# Substitutions in a minibinder against a winged helix DNA-binding domain-containing protein

The target was a winged helix DNA-binding domain-containing protein from Micrococcales.

Target sequence: MASTDHAGAPGAGLDPVIHPLPRLRICALLDPVTEEEFGALRDLLGVSDSALSKQLAALSDAEYTGQRRAIRGGRSRVWVRLTPRGRRAFRAHVAALTELAAIHPSGSAQRTNKE

Starting binder sequence: SEKKMFEFLYRKFEEALEEYRKGEITRKELRRKIGKLLLSWGVILSDGVAQGELSEEQFKEAVRKFEYMYKVYKELQ

In silico complex, binder last:
Amino acid sequence: MASTDHAGAPGAGLDPVIHPLPRLRICALLDPVTEEEFGALRDLLGVSDSALSKQLAALSDAEYTGQRRAIRGGRSRVWVRLTPRGRRAFRAHVAALTELAAIHPSGSAQRTNKE
Amino acid sequence: SEKKMFEFLYRKFEEALEEYRKGEITRKELRRKIGKLLLSWGVILSDGVAQGELSEEQFKEAVRKFEYMYKVYKELQ
């Protein structure tokens, strides 16, 4: 894999689709659940409809998320999920972040995860 | 907001414990669900720290809840 860049760059193994904070948060919220309603996800993240739609489009283009529409109580609702590919990519990305934190032993996020 | 995200994740943890207590999921399944929750919690917490978006009280509470969930996770091994 051209992933390859074992040039020693700090970004090795990081997923550029997931790394931006808005998309990292979306993945972190979706991974523990089967799916979540768009409106609930928007409210959890504290963003606008258009901002969430933009981030989900980027994740969907990578095949990391899927959406389905269902009618509940006479209203159309959109449900969002991580795909199996998205779940694997998210976990690989977090593993890569953890490896980078171990290389730079500052006292920040590393310490909160030791417990 | 981080507070809402932590509340969401903790509610899912509580729901998983209840499912286990009712016999709806196995010990192995409960451990797996808590592992996912711990991972996502760690991501949200690390982000909140890096962004300077957590009060001292919020940080202490988030760490305390993480420690509790991790203790339960270890006991299910």

All structures and changes in binding were predicted computationally, and none was measured.

## S1Y and F8S

The starting design served as the first reference. Its S1 made a backbone-to-backbone hydrogen bond with target L44, and its F8 rested against target L29 and L44. With S1Y and F8S together, predicted binding was greatly reduced. The candidate could not be placed reliably on the target. Losing the phenyl ring between two leucines was a plausible cause, although S1Y may have contributed.

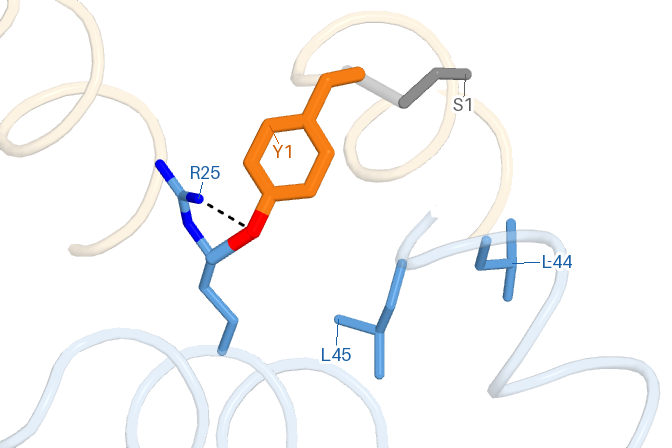
S1Y near target R25, L44 and L45, with the old side chain in gray, the new one in orange and target residues in blue. These views use one predicted model apiece and draw its polar contacts as dashes; a bond that most other predictions lack is treated as absent in the text.

## F8W

F8W enlarged the binder ring that lay against target L29 and L44. Predicted affinity fell. The tryptophan kept both leucine contacts, reached target V33 and E36, and hydrogen-bonded to E36. These added contacts did not explain the loss, though the larger ring may have fitted less comfortably.

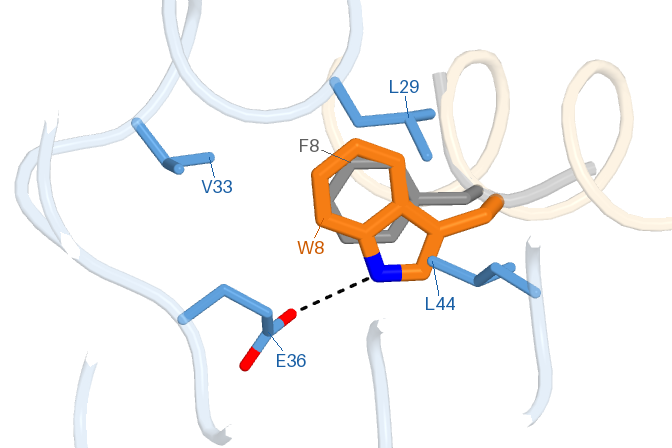
F8W beside target L29, V33, E36 and L44.

## F8R

F8R exchanged the same leucine-facing ring for a flexible, positively charged side chain. The modelled interaction became much weaker, and no dependable binding arrangement emerged. A charged group was probably a poor partner for the nonpolar surface of target L29 and L44.

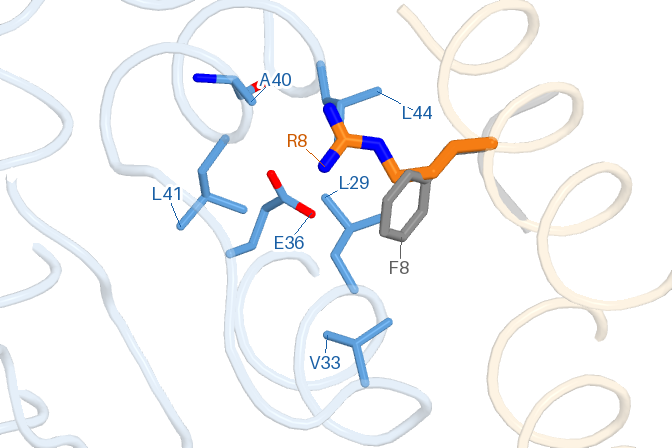
F8R laid onto the reference pose, with target L29, V33, E36, A40, L41 and L44.

## V43W

V43, in the binder's second helix, sat among target L24, A28, F90 and V94. The V43W candidate was predicted to bind far more weakly. Its position on the target was uncertain, but a hydrophobic pocket suited to valine probably lacked room for an indole ring.

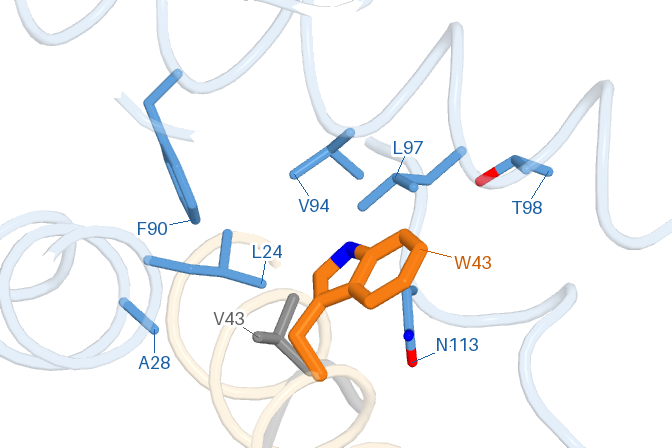
V43W among target residues including L24, A28, F90 and V94.

## F8V and K36Q

F8V shortened the binder side chain facing target L29 and L44, while K36Q neutralized a second-helix lysine that touched target P32 and R91, near the positive charges of R87 and R91. Predicted affinity dropped sharply, and new contacts could not be assigned with confidence. Valine may have been too short to cover the leucines, but the two effects could not be separated.

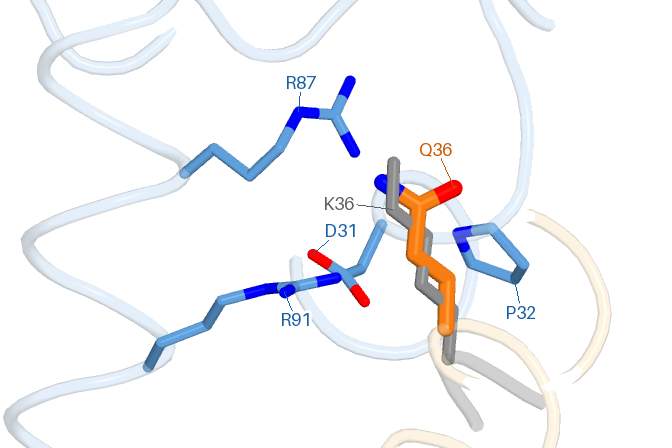
K36Q near target D31, P32, R87 and R91.

## M5F and L37D

Binder M5 lay against target R25 and L29, and binder L37 against target P32. Combining M5F with L37D greatly weakened the modelled interaction and left the complex poorly defined. Either a rigid ring in place of flexible methionine or a carboxylate beside the nonpolar proline could have been responsible.

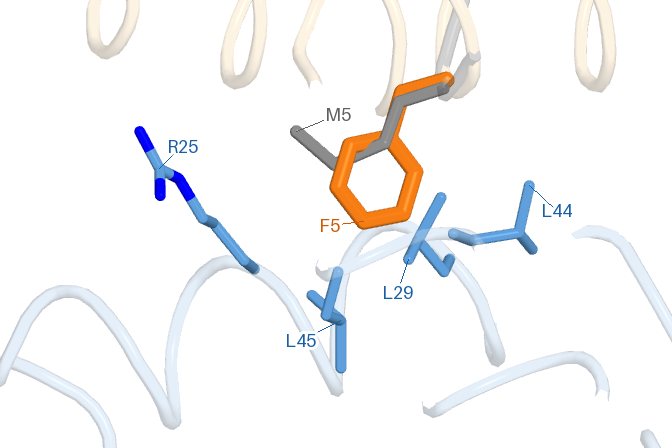
M5F overlaid on the reference pose, with target R25, L29, L44 and L45.

## F8N

F8N put a small polar amide where the binder's phenyl ring had met target L29 and L44. Predicted binding was severely reduced, with no trustworthy placement of the binder. Since asparagine is neutral, the result suggested that giving up the hydrophobic ring was costly even without adding a charge.

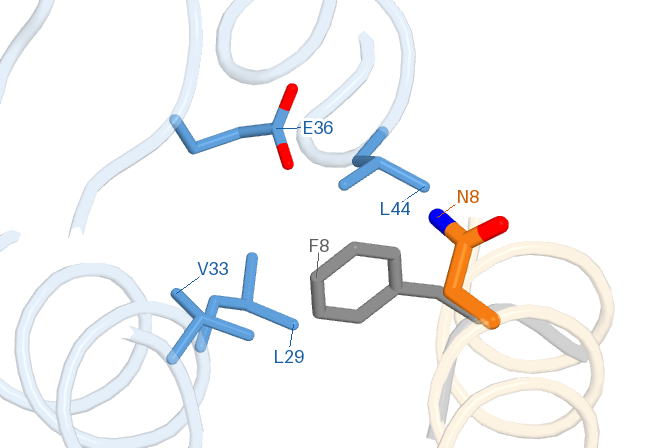
F8N laid onto the reference pose, with target L29, V33, E36 and L44.

## E2D and S40D

Binder E2 formed a salt bridge with target R25. Binder S40 nestled against target A28 and P32 and hydrogen-bonded to the A28 backbone. A candidate carrying E2D and S40D was predicted to bind much more weakly, and its geometry remained unresolved. Burying a charge at position 40 was a likely difficulty, although the shorter acid at position 2 might also have struggled to reach R25.

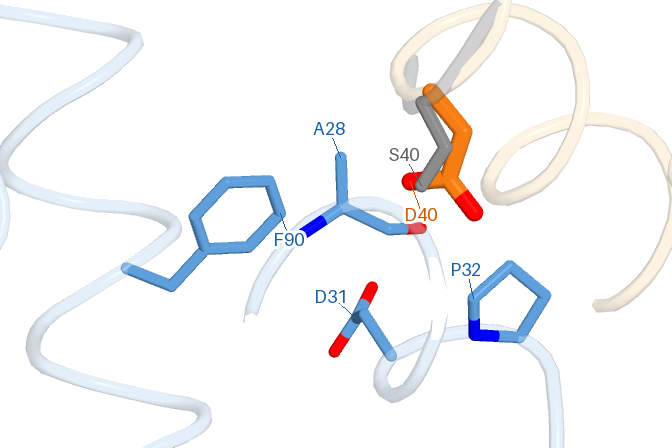
S40D superimposed on the reference pose, with target A28, D31, P32 and F90.

## S1Y and K36Y

S1Y changed the binder residue whose backbone bonded to target L44, and K36Y replaced the lysine touching target P32 and R91. Predicted affinity fell steeply. Binder Y1 touched target L45 but lacked the backbone bond, while binder Y36 contacted and hydrogen-bonded to R91 but no longer met P32. Either lost interaction may have outweighed the new ones.

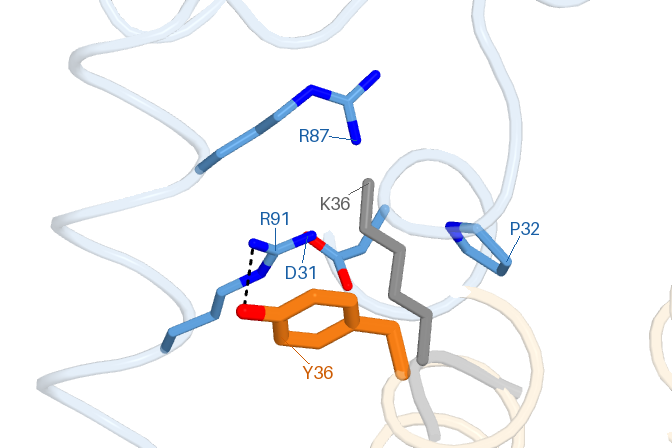
K36Y beside target D31, P32, R87 and R91.

## F8Y and S46N

F8Y added a hydroxyl to the ring contacting target L29 and L44, and S46N altered a second-helix residue with no persistent target contact. Predicted binding improved, and this candidate became the reference, carrying both substitutions forward.

Binder Y8 kept both leucine contacts and also touched and hydrogen-bonded to target E36, whereas binder N46 found no lasting partner. Tyrosine was therefore the likelier contributor, though it was not tested alone. Tryptophan had also bonded to E36, so any advantage probably lay in making that bond with a ring of about the original size.

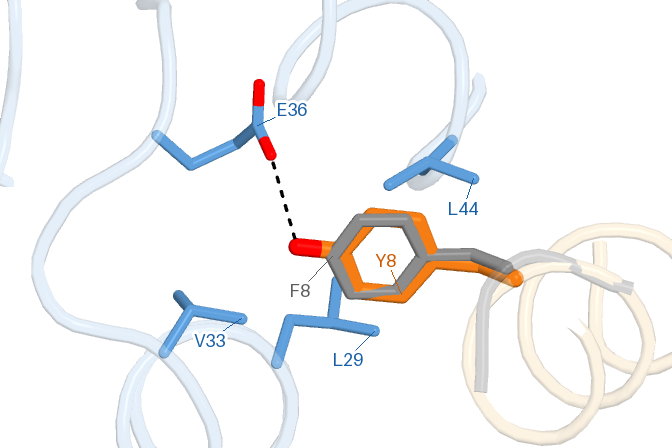
F8Y with target L29, V33, E36 and L44.

## K12A

K12A trimmed a lysine in the binder's first helix that leaned on target V33. The modelled interaction was weaker than that of the new reference. Alanine made no consistent target contact, and although binder Y8 gained a hydrogen bond to the backbone of target L29, this apparently did not compensate for losing the lysine's hydrocarbon chain against V33.

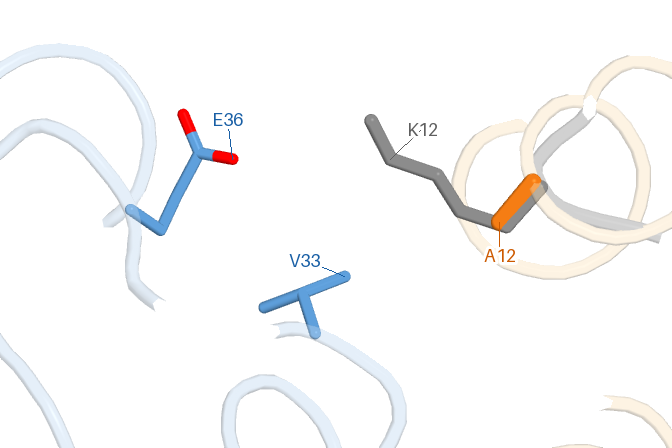
K12A near target V33 and E36.

## K36E

In the reference, binder K36 touched target P32 and lay close to the similarly charged target R87 and R91. K36E reversed its charge. The candidate was predicted to bind far more weakly, even though the glutamate retained the P32 contact and formed a salt bridge with R91. The contacts did not account for this result, which showed that an apparent repulsion was not a reliable guide to improvement.

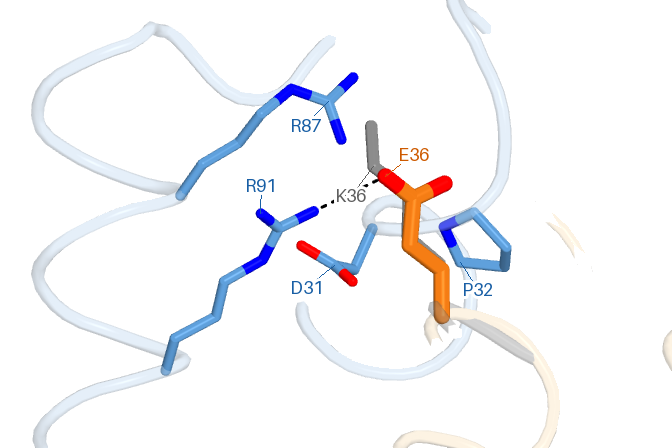
K36E with target D31, P32, R87 and R91.

## Y8V and K36H

Y8V removed the binder ring that met target L29, E36 and L44, while K36H replaced the lysine beside target P32. A large fall in predicted affinity followed, and no reliable complex was obtained. Valine could offer neither an aromatic surface nor a side-chain hydrogen bond, but K36E had shown that changing position 36 alone could also be costly.

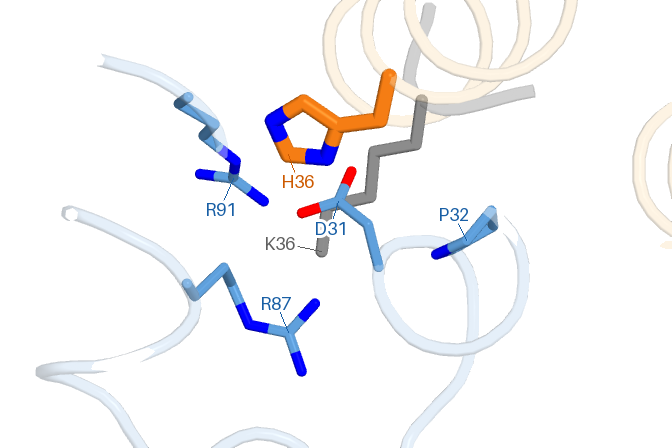
K36H near target D31, P32, R87 and R91.

## Y8M and K12F

Y8M and K12F placed nonpolar side chains where binder Y8 had engaged target L29, E36 and L44 and binder K12 had touched target V33. Predicted binding was greatly reduced, and the binder's orientation became uncertain. Hydrophobicity alone may have been insufficient at position 8, or the bulky ring at position 12 may have interfered.

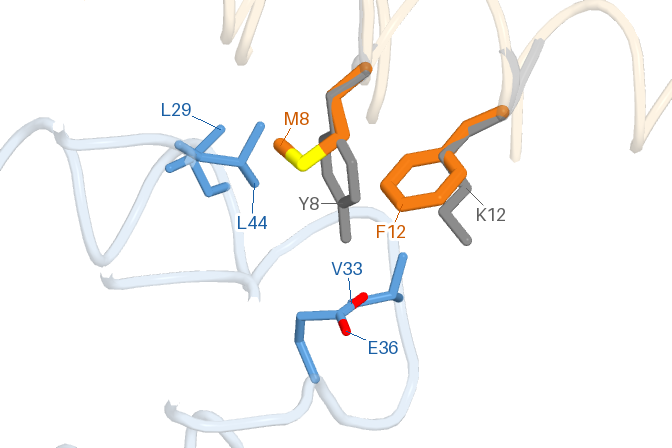
Y8M and K12F overlaid on the reference pose, with target L29, V33, E36 and L44.

## Y73W

Y73, in the binder's third helix, had no sustained contact with the target. Y73W left predicted binding essentially unchanged, and the reference was retained. Tryptophan likewise stayed out of the interface, which probably explained the lack of effect.

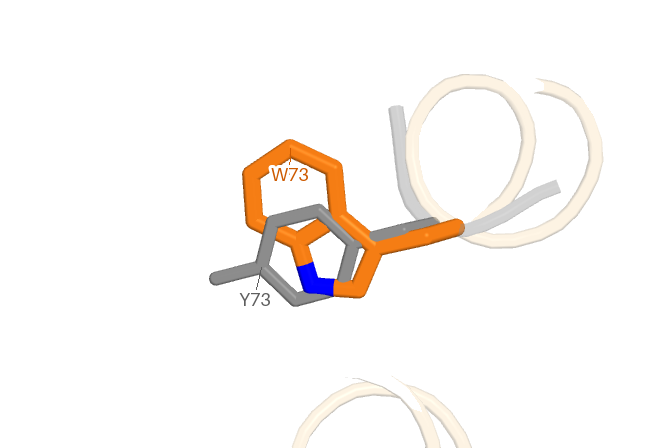
Y73W, with no target residue near enough to be drawn.

## Y8W

Y8W replaced the binder tyrosine that covered target L29 and L44 and bonded to target E36. The candidate was predicted to bind more weakly. Tryptophan touched both leucines and target V33 but did not engage E36, and binder L39 lost a contact with target F90. As with F8W, the larger ring may have fitted imperfectly, here perhaps shifting the second helix.

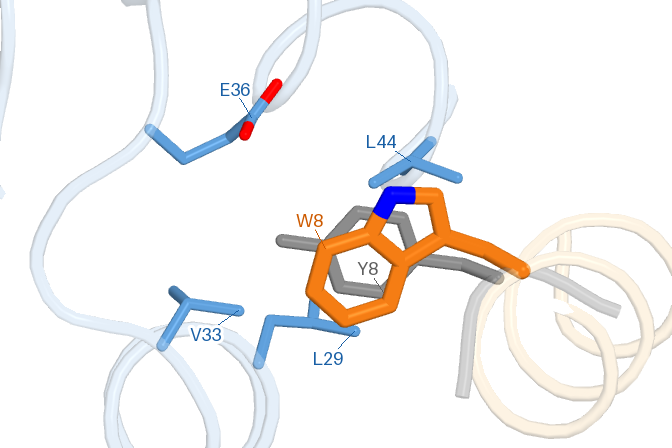
Y8W beside target L29, V33, E36 and L44.

## Y8S and K12H

Y8S kept a hydroxyl but removed the ring spanning target L29, E36 and L44, and K12H changed the binder residue resting on target V33. The modelled interaction got much weaker. Histidine preserved the V33 contact, whereas serine touched only L44. Serine's short reach was the more evident explanation, although a cost from histidine could not be excluded.

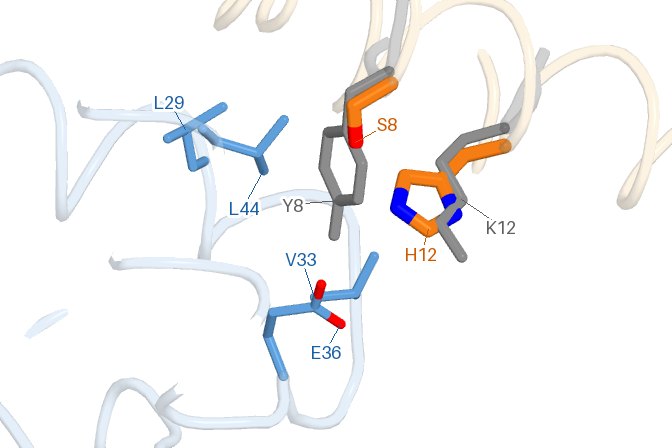
Y8S and K12H with target L29, V33, E36 and L44.

## D47T

Binder D47, in the second helix, contacted target L21 and formed a salt bridge with target R25. With D47T, predicted affinity rose, and the candidate became the reference.

Threonine kept the L21 contact and exchanged the salt bridge for a hydrogen bond to R25. Elsewhere, binder E2 settled against R25, and binder I44 lost its contact with target A28. Threonine's methyl and hydroxyl groups plausibly suited a site bordered by leucine and arginine. Because binder E2 and E53 already paired with R25, another negative charge may have been dispensable.

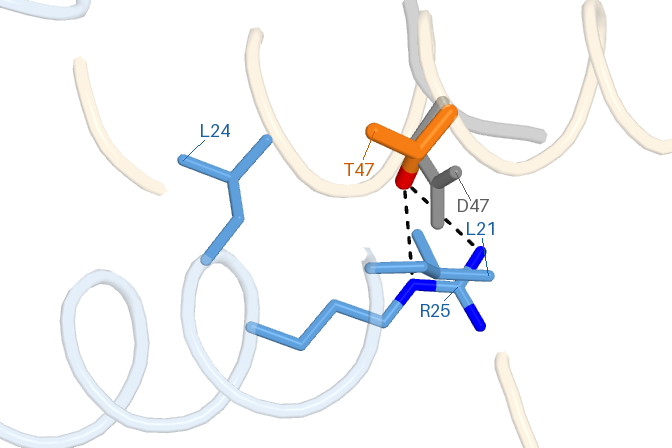
D47T near target L21, L24 and R25.

## F8Y, S46N and D47T together

The best design carried F8Y, S46N and D47T. It was predicted to bind far more tightly than the starting design, and its interface was modelled with confidence.

Final binder sequence: SEKKMFEYLYRKFEEALEEYRKGEITRKELRRKIGKLLLSWGVILNTGVAQGELSEEQFKEAVRKFEYMYKVYKELQ

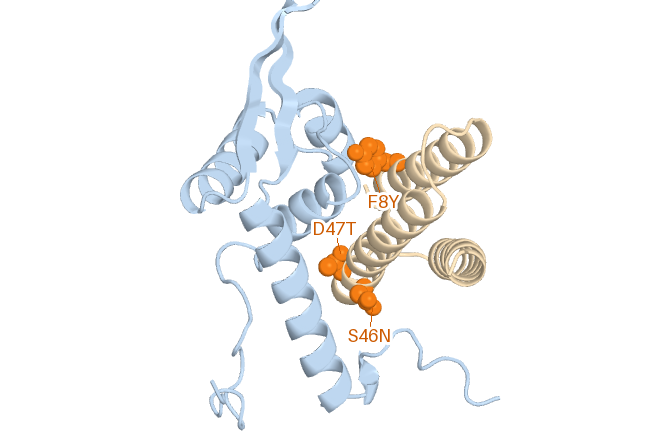
The final complex, with the target in pale blue, the binder in pale orange and the side chains introduced by F8Y, S46N and D47T as orange spheres.

The predictions favored a binder whose first two helices covered the target's nonpolar patches and met the polar groups at their edges. On the first helix, M5 and an aromatic residue at position 8 covered target L29 and L44. Tyrosine, which also bonded to target E36, featured in the best designs. Tryptophan was less suitable, and every candidate without an aromatic ring there had much lower predicted affinity. At binder position 12, lysine was preferred to alanine against target V33.

On the second helix, the favored design kept the small S40 bonded to the backbone of target A28, L37 against target P32, L39 against target F90 and V94, and the compact V43 in the adjoining hydrophobic pocket. Threonine was preferred to aspartate at position 47, while binder E2 and E53 supplied the charges opposite target R25.

The predictions argued against tryptophan at binder position 43 and, less conclusively because they came in paired substitutions, against aspartate at 37 or 40. They also favored keeping binder K36 despite the nearby target arginines, since every candidate that replaced it was predicted to bind far more weakly, although only glutamate was tested alone.